The binder covers a surface of β-strands and adjoining loops on a multi-ubiquitin domain-containing protein from Actinomycetes. The strands present several valines, and the loops are rich in glycine. The binder is a nanobody, examined here as a ranked series of variants. All structures and binding effects described are inferred by computation rather than measured.

Target sequence: MAASTEPSRAEQHRKIRITIDGQPFTIEDRPFRATELLALAGLPAAGYDLTRVGKHGHVETFRDEQRVNVKNGDVFVSVNQQGTVA

Starting nanobody sequence: EVQLVESGGGLVQPGRSLTLSCAASGSISDSNYMGWYRQAPGKQRELVAAIYEDNTIYADSVKGRFTISRDNAKNSIYLQMNSLRPEDTALYYCARLDYGDNPKWYWGQGTQVTVSS

Computed backbone of the complex, before any changes:
Amino acid sequence: MAASTEPSRAEQHRKIRITIDGQPFTIEDRPFRATELLALAGLPAAGYDLTRVGKHGHVETFRDEQRVNVKNGDVFVSVNQQGTVA
Amino acid sequence: EVQLVESGGGLVQPGRSLTLSCAASGSISDSNYMGWYRQAPGKQRELVAAIYEDNTIYADSVKGRFTISRDNAKNSIYLQMNSLRPEDTALYYCARLDYGDNPKWYWGQGTQVTVSS
Repeated sequence: MAASTEPSRAEQHRKIRITIDGQPFTIEDRPFRATELLALAGLPAAGYDLTRVGKHGHVETFRDEQRVNVKNGDVFVSVNQQGTVA
Repeated sequence: EVQLVESGGGLVQPGRSLTLSCAASGSISDSNYMGWYRQAPGKQRELVAAIYEDNTIYADSVKGRFTISRDNAKNSIYLQMNSLRPEDTALYYCARLDYGDNPKWYWGQGTQVTVSS
């Protein structure tokens, strides 16, 4: 009796591929906070914005606790917001 | 396969200007995300400026001093760097993203900018 095929339909999380600053990551297909995505790239939340580059010229900036609904093929760049001359 | 070739780097004194150029081996258009990244010794590579359609993105440390531009007829992007400072010293890379299901980044070999007295 080998009825231990748990989890048959549980954990049906598809993996998706994204890039952050040209570096590829394979992640779960779920929402992330911007800080989580920055941390994948080894960056702190302090002093960095996360910008998604989308189709047709769309750019969208996230920071701190903002929720990012990631999709396969999403491209992010980090932007250092520290370094103002004033 | 896209090749990117940077030029225009050099040794300059603080307060001076340089223009970096990046020539692509193939056609470019407004739909191509292209930009400049820089890496100083011991630091992570960081975005300096990018252009995508009618959007421009600048790191805060260069706003007001650097200007990115694109000339599709010459298959090139440029970085006008004014009021250069020692902290701008880095290897400057041209980058291009071909957007799609498998995003593909292309990088040049870099051009050195050194700002020193």

Numbering runs sequentially along each chain and follows no antibody scheme. At the start, the nanobody meets the target through Tyr33 in CDR1; Tyr52, Glu53, Asn55 and Ile57 in CDR2; Asp60 in the framework; and Leu97, Tyr99, Pro103 and Trp105 in CDR3. Each step makes one or more swaps in the best nanobody so far, called the reference, and is judged against it.

In the first step, the model indicates that Trp105Thr weakens the interface. The tryptophan lies against Thr19, Gly22, Val75 and Val77 of the target and hydrogen-bonds to Thr19. The variant cannot be placed reliably, but threonine is probably too small to cover this patch. The starting design remains the reference.

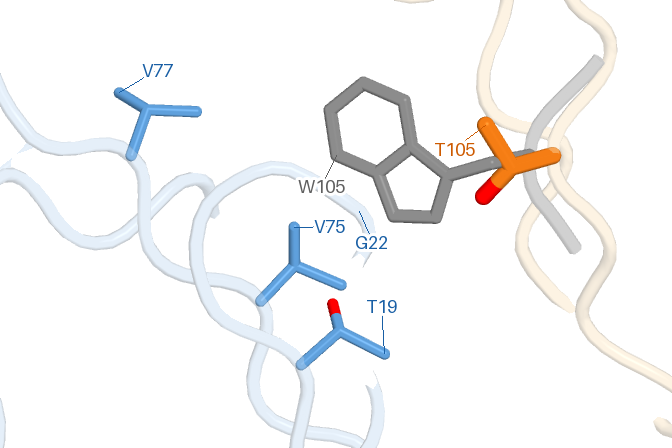
Trp105Thr is overlaid on the earlier pose, with the old side chain gray, the new one orange, and target Thr19, Gly22, Val75 and Val77 blue. Only one of the repeated predictions is pictured each time, with dashes for its possible hydrogen bonds; the text follows the consensus of the predictions, so the two can differ.

The binder is next altered by Tyr99Phe, and its predicted grip tightens. The ring keeps target Gly54 and Lys55 and exchanges Val75 for Val53. Target His56 gains a backbone hydrogen bond from binder Tyr52 and loses contact with binder Glu53. Removing the hydroxyl may let the ring settle more easily against nonpolar surface. This variant becomes the reference.

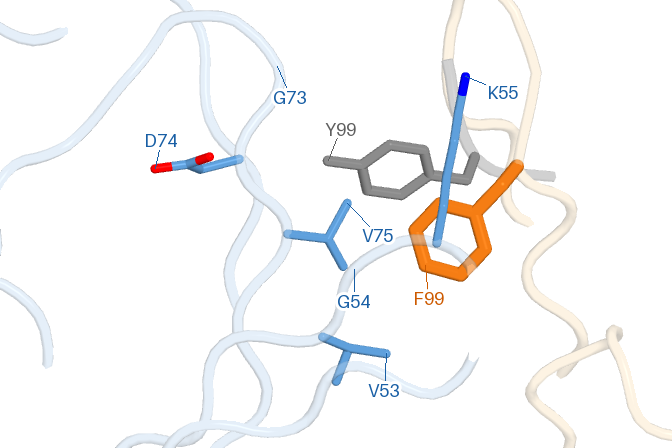
Tyr99Phe is shown with target Val53, Gly54, Lys55 and Val75.

When Trp105Tyr is introduced into the reference, predicted binding declines sharply. No dependable pose replaces the one in which tryptophan bonds to target Thr19 and covers Gly22, Val75 and Val77. An aromatic ring alone is apparently insufficient, perhaps because tyrosine brings a hydroxyl toward the valines.

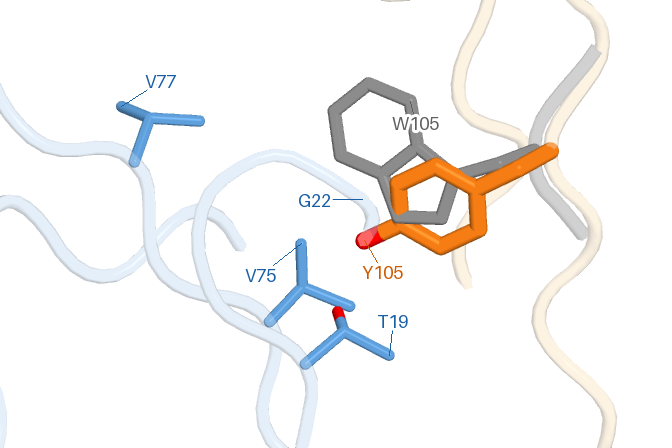
Trp105Tyr is overlaid on the earlier pose beside target Thr19, Gly22, Val75 and Val77.

For Pro103Gly, computed affinity is down. Proline rests on target Val75, whereas glycine only grazes it, and binder Tyr52 loses its bond to the backbone of target His56. Glycine removes nonpolar surface and probably makes CDR3 more flexible, so the loss may have two sources. Proline stays.

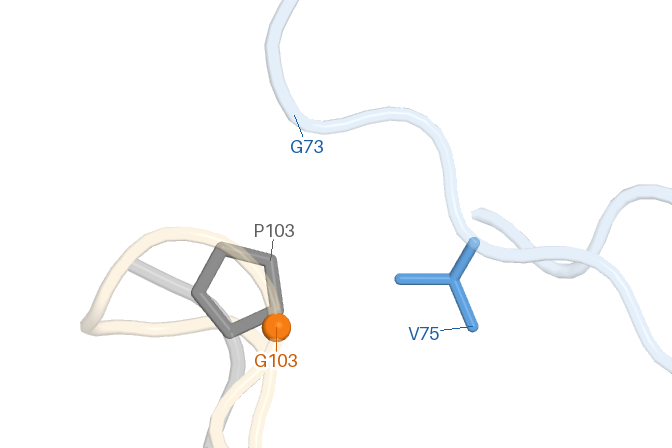
Pro103Gly is shown with target Gly73 and Val75.

According to the model, Trp105Met greatly weakens the interface. The variant has no trustworthy placement to compare with the tryptophan's seat on target Gly22, Val75 and Val77. Methionine is hydrophobic, but its flexible chain is likely a poor substitute for a flat ring.

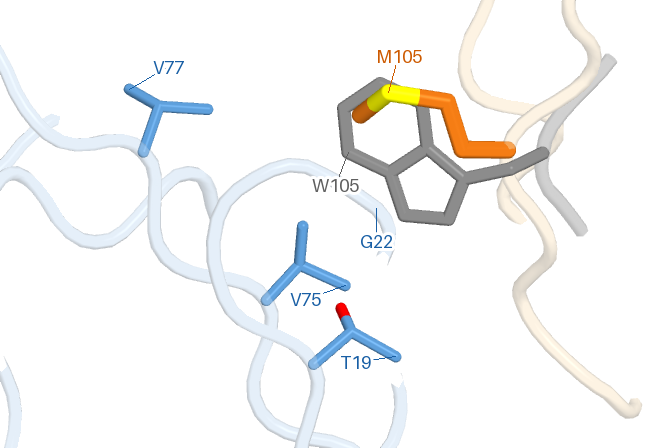
Trp105Met is shown with target Thr19, Gly22, Val75 and Val77.

The binder is altered by Tyr52Leu + Asn55Tyr + Phe99Tyr, which loosens its predicted grip. Tyr52 lies along target Val53, Gly54 and Gly57 and bonds to the loop backbone, while leucine keeps only a contact with Gly57. Tyr55 retains target Val59 but loses the asparagine's bond to Gly57. Tyr99 gains backbone bonds to target Val53 and Gly54, which apparently do not compensate.

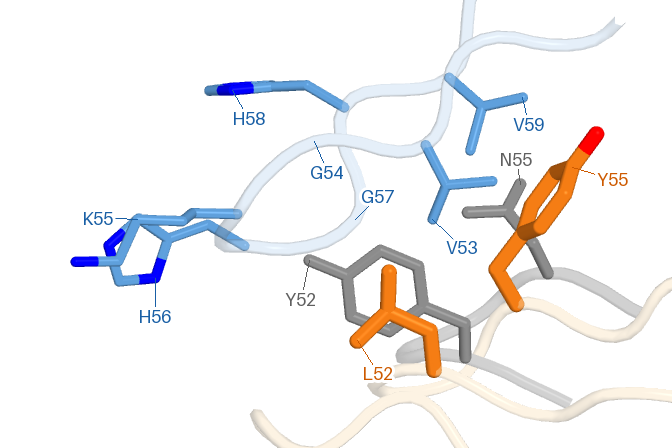
Tyr52Leu and Asn55Tyr are shown with target Val53 through Val59.

When Tyr52Ile + Gly100Ser + Trp105Leu enters the reference, modelled binding declines. Ile52 reaches target Val53 and Gly57, but its side chain cannot hydrogen-bond to the loop. Leu105 keeps only target Gly22, and Ser100 loses the glycine's faint contact with target Lys55. Two aromatic side chains disappear together, so their costs cannot be separated.

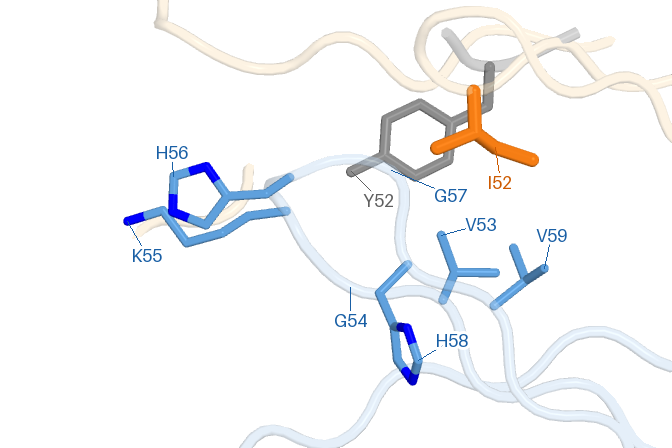
Tyr52Ile is shown with target Val53 through Val59.

With Tyr33Phe + Glu53Asp, computed affinity rises substantially. Phe33 covers target Val53 and Val77 as tyrosine does, and Asp53 keeps the glutamate's contact with target Gly57. The gains appear in the framework, where binder Tyr37 bonds to target Asp21 and binder Leu47 meets target Val77. Losing a hydroxyl beside the valines and shortening the acid may allow closer seating, although neither swap is isolated. Both pass into the new reference.

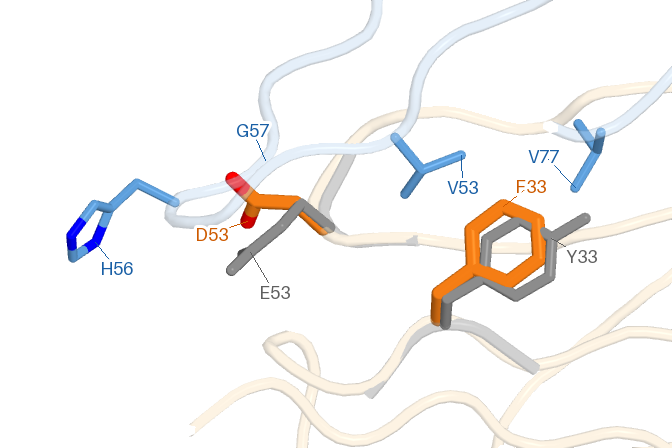
Tyr33Phe and Glu53Asp are shown with target Val53, His56, Gly57 and Val77.

The model finds that Phe33Gly + Ile57Trp + Phe99Arg severely weakens the interface, leaving the pose uncertain. In the reference, all three residues touch target valines: Phe33 meets Val53 and Val77, Ile57 meets Val79, and Phe99 meets Val53. A cavity, added bulk or a charge could each disturb this nonpolar layer.

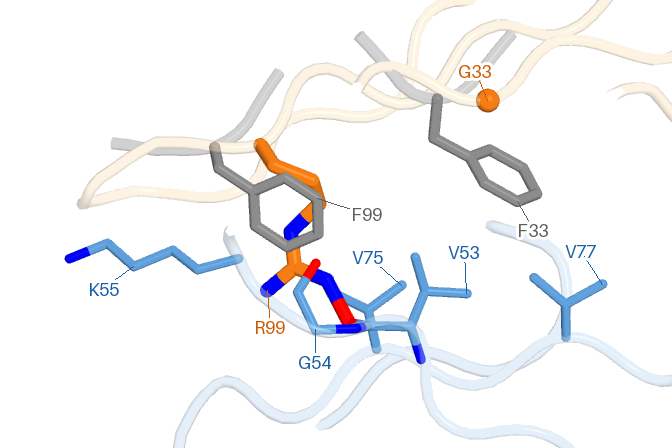
Phe33Gly and Phe99Arg are shown with target Val53, Gly54, Lys55, Val75 and Val77.

Altering the binder by Asp53Glu + Asn55Leu keeps its predicted grip about as it is. Either acid touches target Gly57, and leucine leans on target Val59, which asparagine only brushes. The tolerance of glutamate hints that Phe33 matters more to the earlier gain, though Leu55 clouds the comparison. The reference is unchanged.

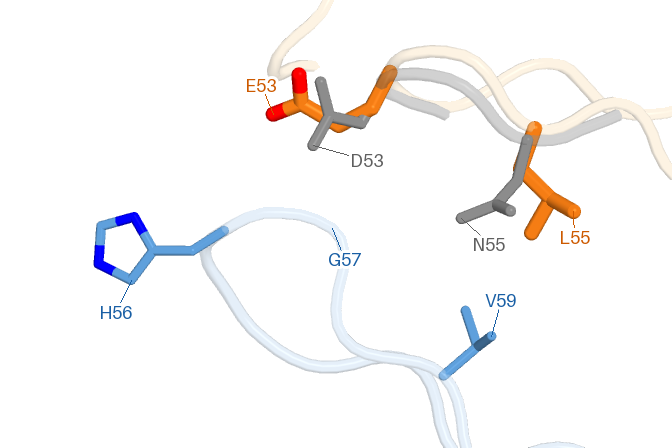
Asp53Glu and Asn55Leu are shown with target His56, Gly57 and Val59.

When Thr56Leu + Trp105Leu is introduced, predicted binding falls steeply, and no reliable pose emerges. Binder Thr56 has no stable target contact, whereas Trp105 engages target Thr19, Gly22, Val75 and Val77. Loss of the ring is therefore the likelier cause.

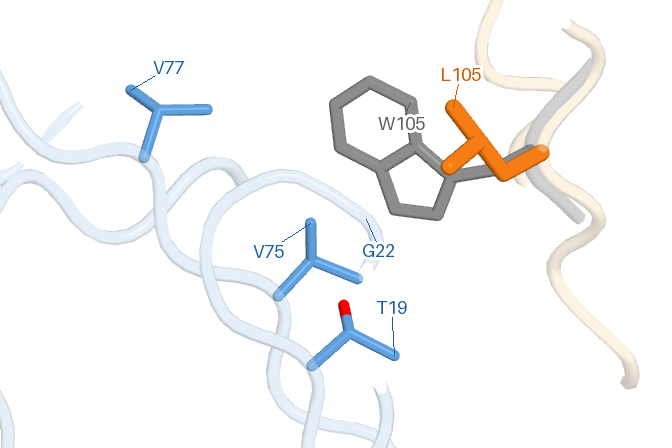
Trp105Leu is overlaid on the earlier pose beside target Thr19, Gly22, Val75 and Val77.

For Ala59Ser + Phe99Leu, computed affinity is essentially flat. Serine, like alanine, only skims target Val79 and Asn80. Leucine preserves the phenylalanine's contacts with target Val53, Gly54 and Lys55, and binder Asp101 gains a salt bridge to that lysine. Position 99 may need nonpolar bulk more than aromaticity. Neither swap is carried forward.

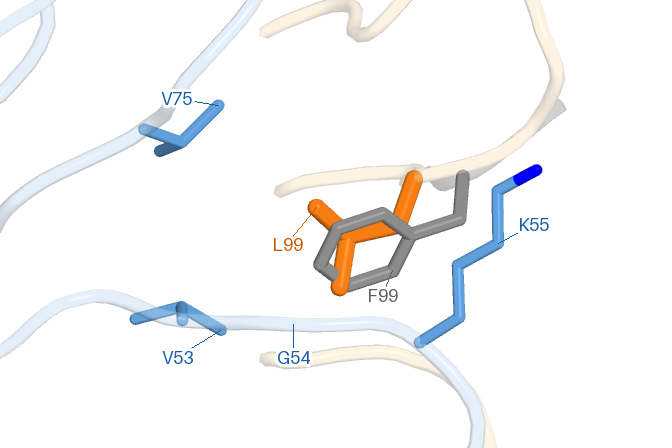
Phe99Leu is shown with target Val53, Gly54, Lys55 and Val75.

The model indicates that Ser31Asp + Thr56Leu + Trp105Phe strengthens the interface. Phe105 sits against target Thr19, Gly22 and Val75, giving up the tryptophan's hydrogen bond and its contact with Val77. Asp31 comes just within reach of target His56, position 56 of the binder still lacks a steady partner, and binder Tyr58 gains a backbone hydrogen bond to target Gln81. No single swap can be credited, but a nonpolar ring appears sufficient at 105. All three enter the reference.

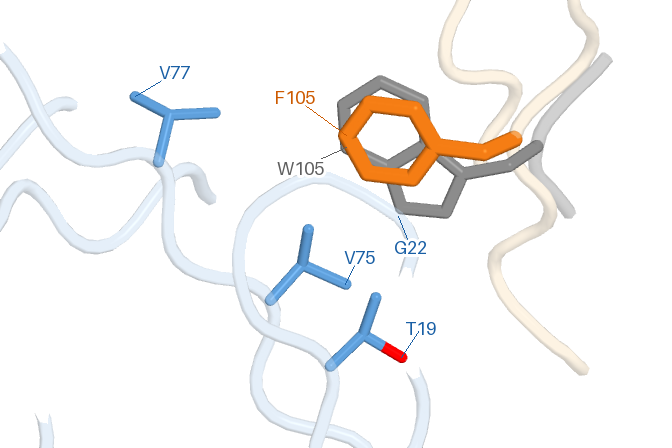
Trp105Phe is shown with target Thr19, Gly22, Val75 and Val77.

The binder is then altered by Asp53Tyr, and its predicted grip stays much the same. Tyrosine keeps target Gly57 and adds His56. The extra contact brings no evident benefit, suggesting a permissive position, and the reference retains aspartate.

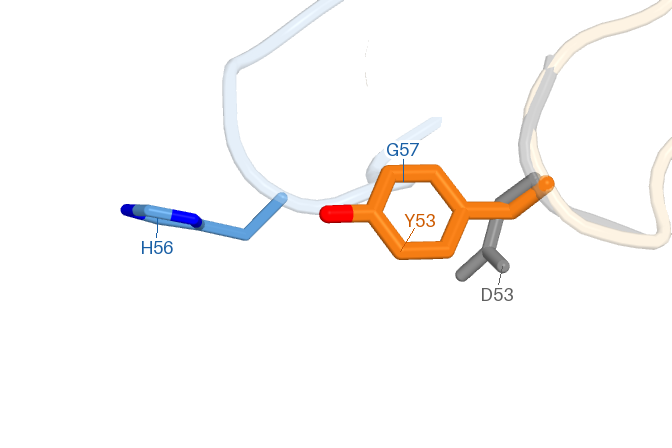
Asp53Tyr is shown with target His56 and Gly57.

When Phe33Val + Phe105His is introduced, modelled binding drops markedly. Val33 loses target Val77 and scarcely reaches Val53, while His105 keeps target Thr19 and Gly22 but loses Val75. Binder Tyr52, Asp53 and Tyr58 also shed contacts. A shorter side chain and a more polar ring both seem to leave the target's valines poorly covered.

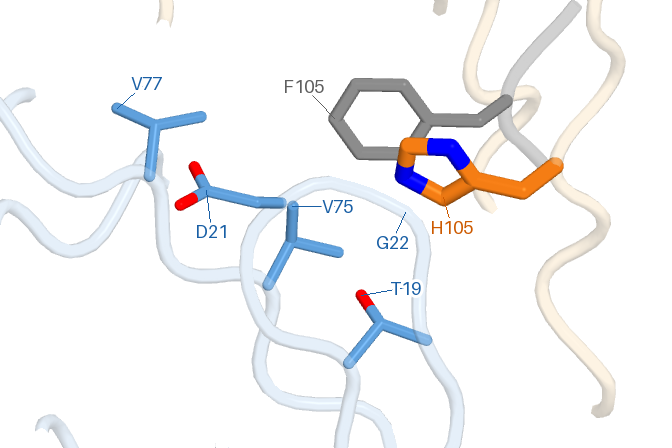
Phe105His is shown with target Thr19, Asp21, Gly22, Val75 and Val77.

With Asp53Gly + Ala59Val + Leu97Trp, computed affinity is lower. Leu97 spans target Val53 and Val75, but tryptophan retains only Val75. The new glycine loses target Gly57, while the new valine makes fuller contact with target Val79 and Asn80. Tryptophan may fit badly between the valines, although the other swaps could share the cost.

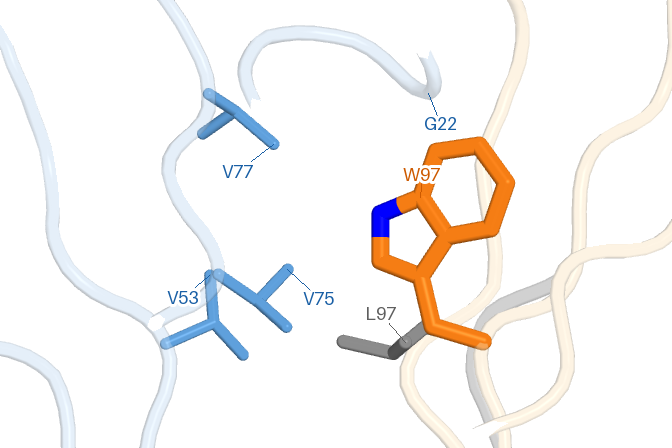
Leu97Trp is shown with target Gly22, Val53, Val75 and Val77.

In the model, Tyr52Ile + Phe99Tyr weakens the interface. Isoleucine touches only target Gly57, losing the tyrosine's wider coverage and its backbone bonds to Gly54, His56 and Gly57. Tyr99 loses target Val53, consistent with the earlier preference for phenylalanine. New bonds from binder Asp60 to target Gln81 and Thr84 apparently fall short of repaying these losses.

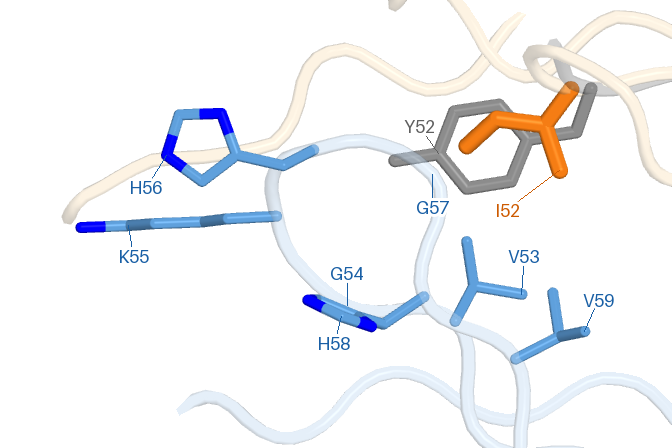
Tyr52Ile is shown beside target Val53 through Val59.

The binder is altered by Tyr52Val + Phe105Leu, and its predicted grip loosens considerably. Val52 touches target Val53 and Gly57 without bonding to the loop, and Leu105 keeps target Gly22 but loses Thr19 and Val75. Binder Leu97 also parts from target Val53. These branched side chains probably cannot reproduce the reach and flat faces of the rings.

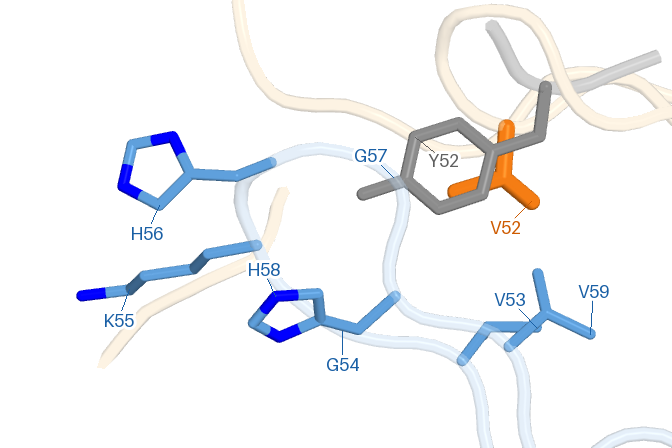
Tyr52Val is shown with target Val53 through Val59.

When Tyr52Trp + Gly100Glu + Pro103Ser is introduced, predicted binding declines. Trp52 keeps the backbone bond to target Gly54 but not those to His56 and Gly57. Ser103 only brushes target Val75, on which proline rests, and binder Leu97 loses target Val53. Glu100 forms a salt bridge with target Lys55 and binder Asp53 gains loop contacts, yet these do not appear to offset the poorer fit.

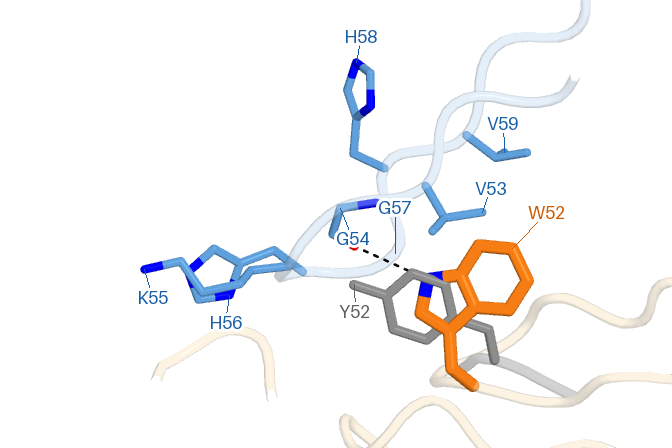
Tyr52Trp is shown with target Val53 through Val59.

The best design of the series carries Ser31Asp + Tyr33Phe + Glu53Asp + Thr56Leu + Tyr99Phe + Trp105Phe. It is predicted to bind far better than the start, and its interface is modelled with confidence.

Final nanobody sequence: EVQLVESGGGLVQPGRSLTLSCAASGSISDDNFMGWYRQAPGKQRELVAAIYDDNLIYADSVKGRFTISRDNAKNSIYLQMNSLRPEDTALYYCARLDFGDNPKFYWGQGTQVTVSS

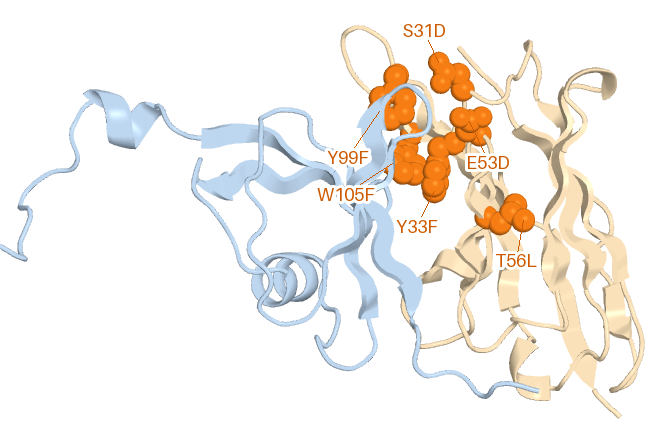
The final complex is shown with the target pale blue, the binder pale orange, and side chains that differ from the start as orange spheres.

The predictions favor a binder that covers target Val53, Val75 and Val77 with well-fitted nonpolar side chains: phenylalanine at 33, leucine at 97, phenylalanine or perhaps leucine at 99, and proline at 103. At binder position 105 they favor phenylalanine or tryptophan, lying over target Thr19, Gly22 and Val75. At 52 they favor tyrosine, which both lies along the target's Gly54 to Gly57 stretch and bonds to its backbone; every variant replacing it ranks lower, though each carries other swaps too. Around this core, binder Ile57 covers target Val79, and framework residues Tyr37, Gln44, Asp60 and Lys63 supply hydrogen bonds. Binder positions 53, 55 and 59 appear more tolerant.

The predictions disfavor threonine, methionine or tyrosine at 105, tyrosine at 99 and glycine at 103. Combined swaps also argue against leucine or histidine at 105, small residues at 33 and tryptophan at 97. An added salt bridge or peripheral hydrogen bond is not expected to make up for lost coverage of the target's valines and adjoining loop.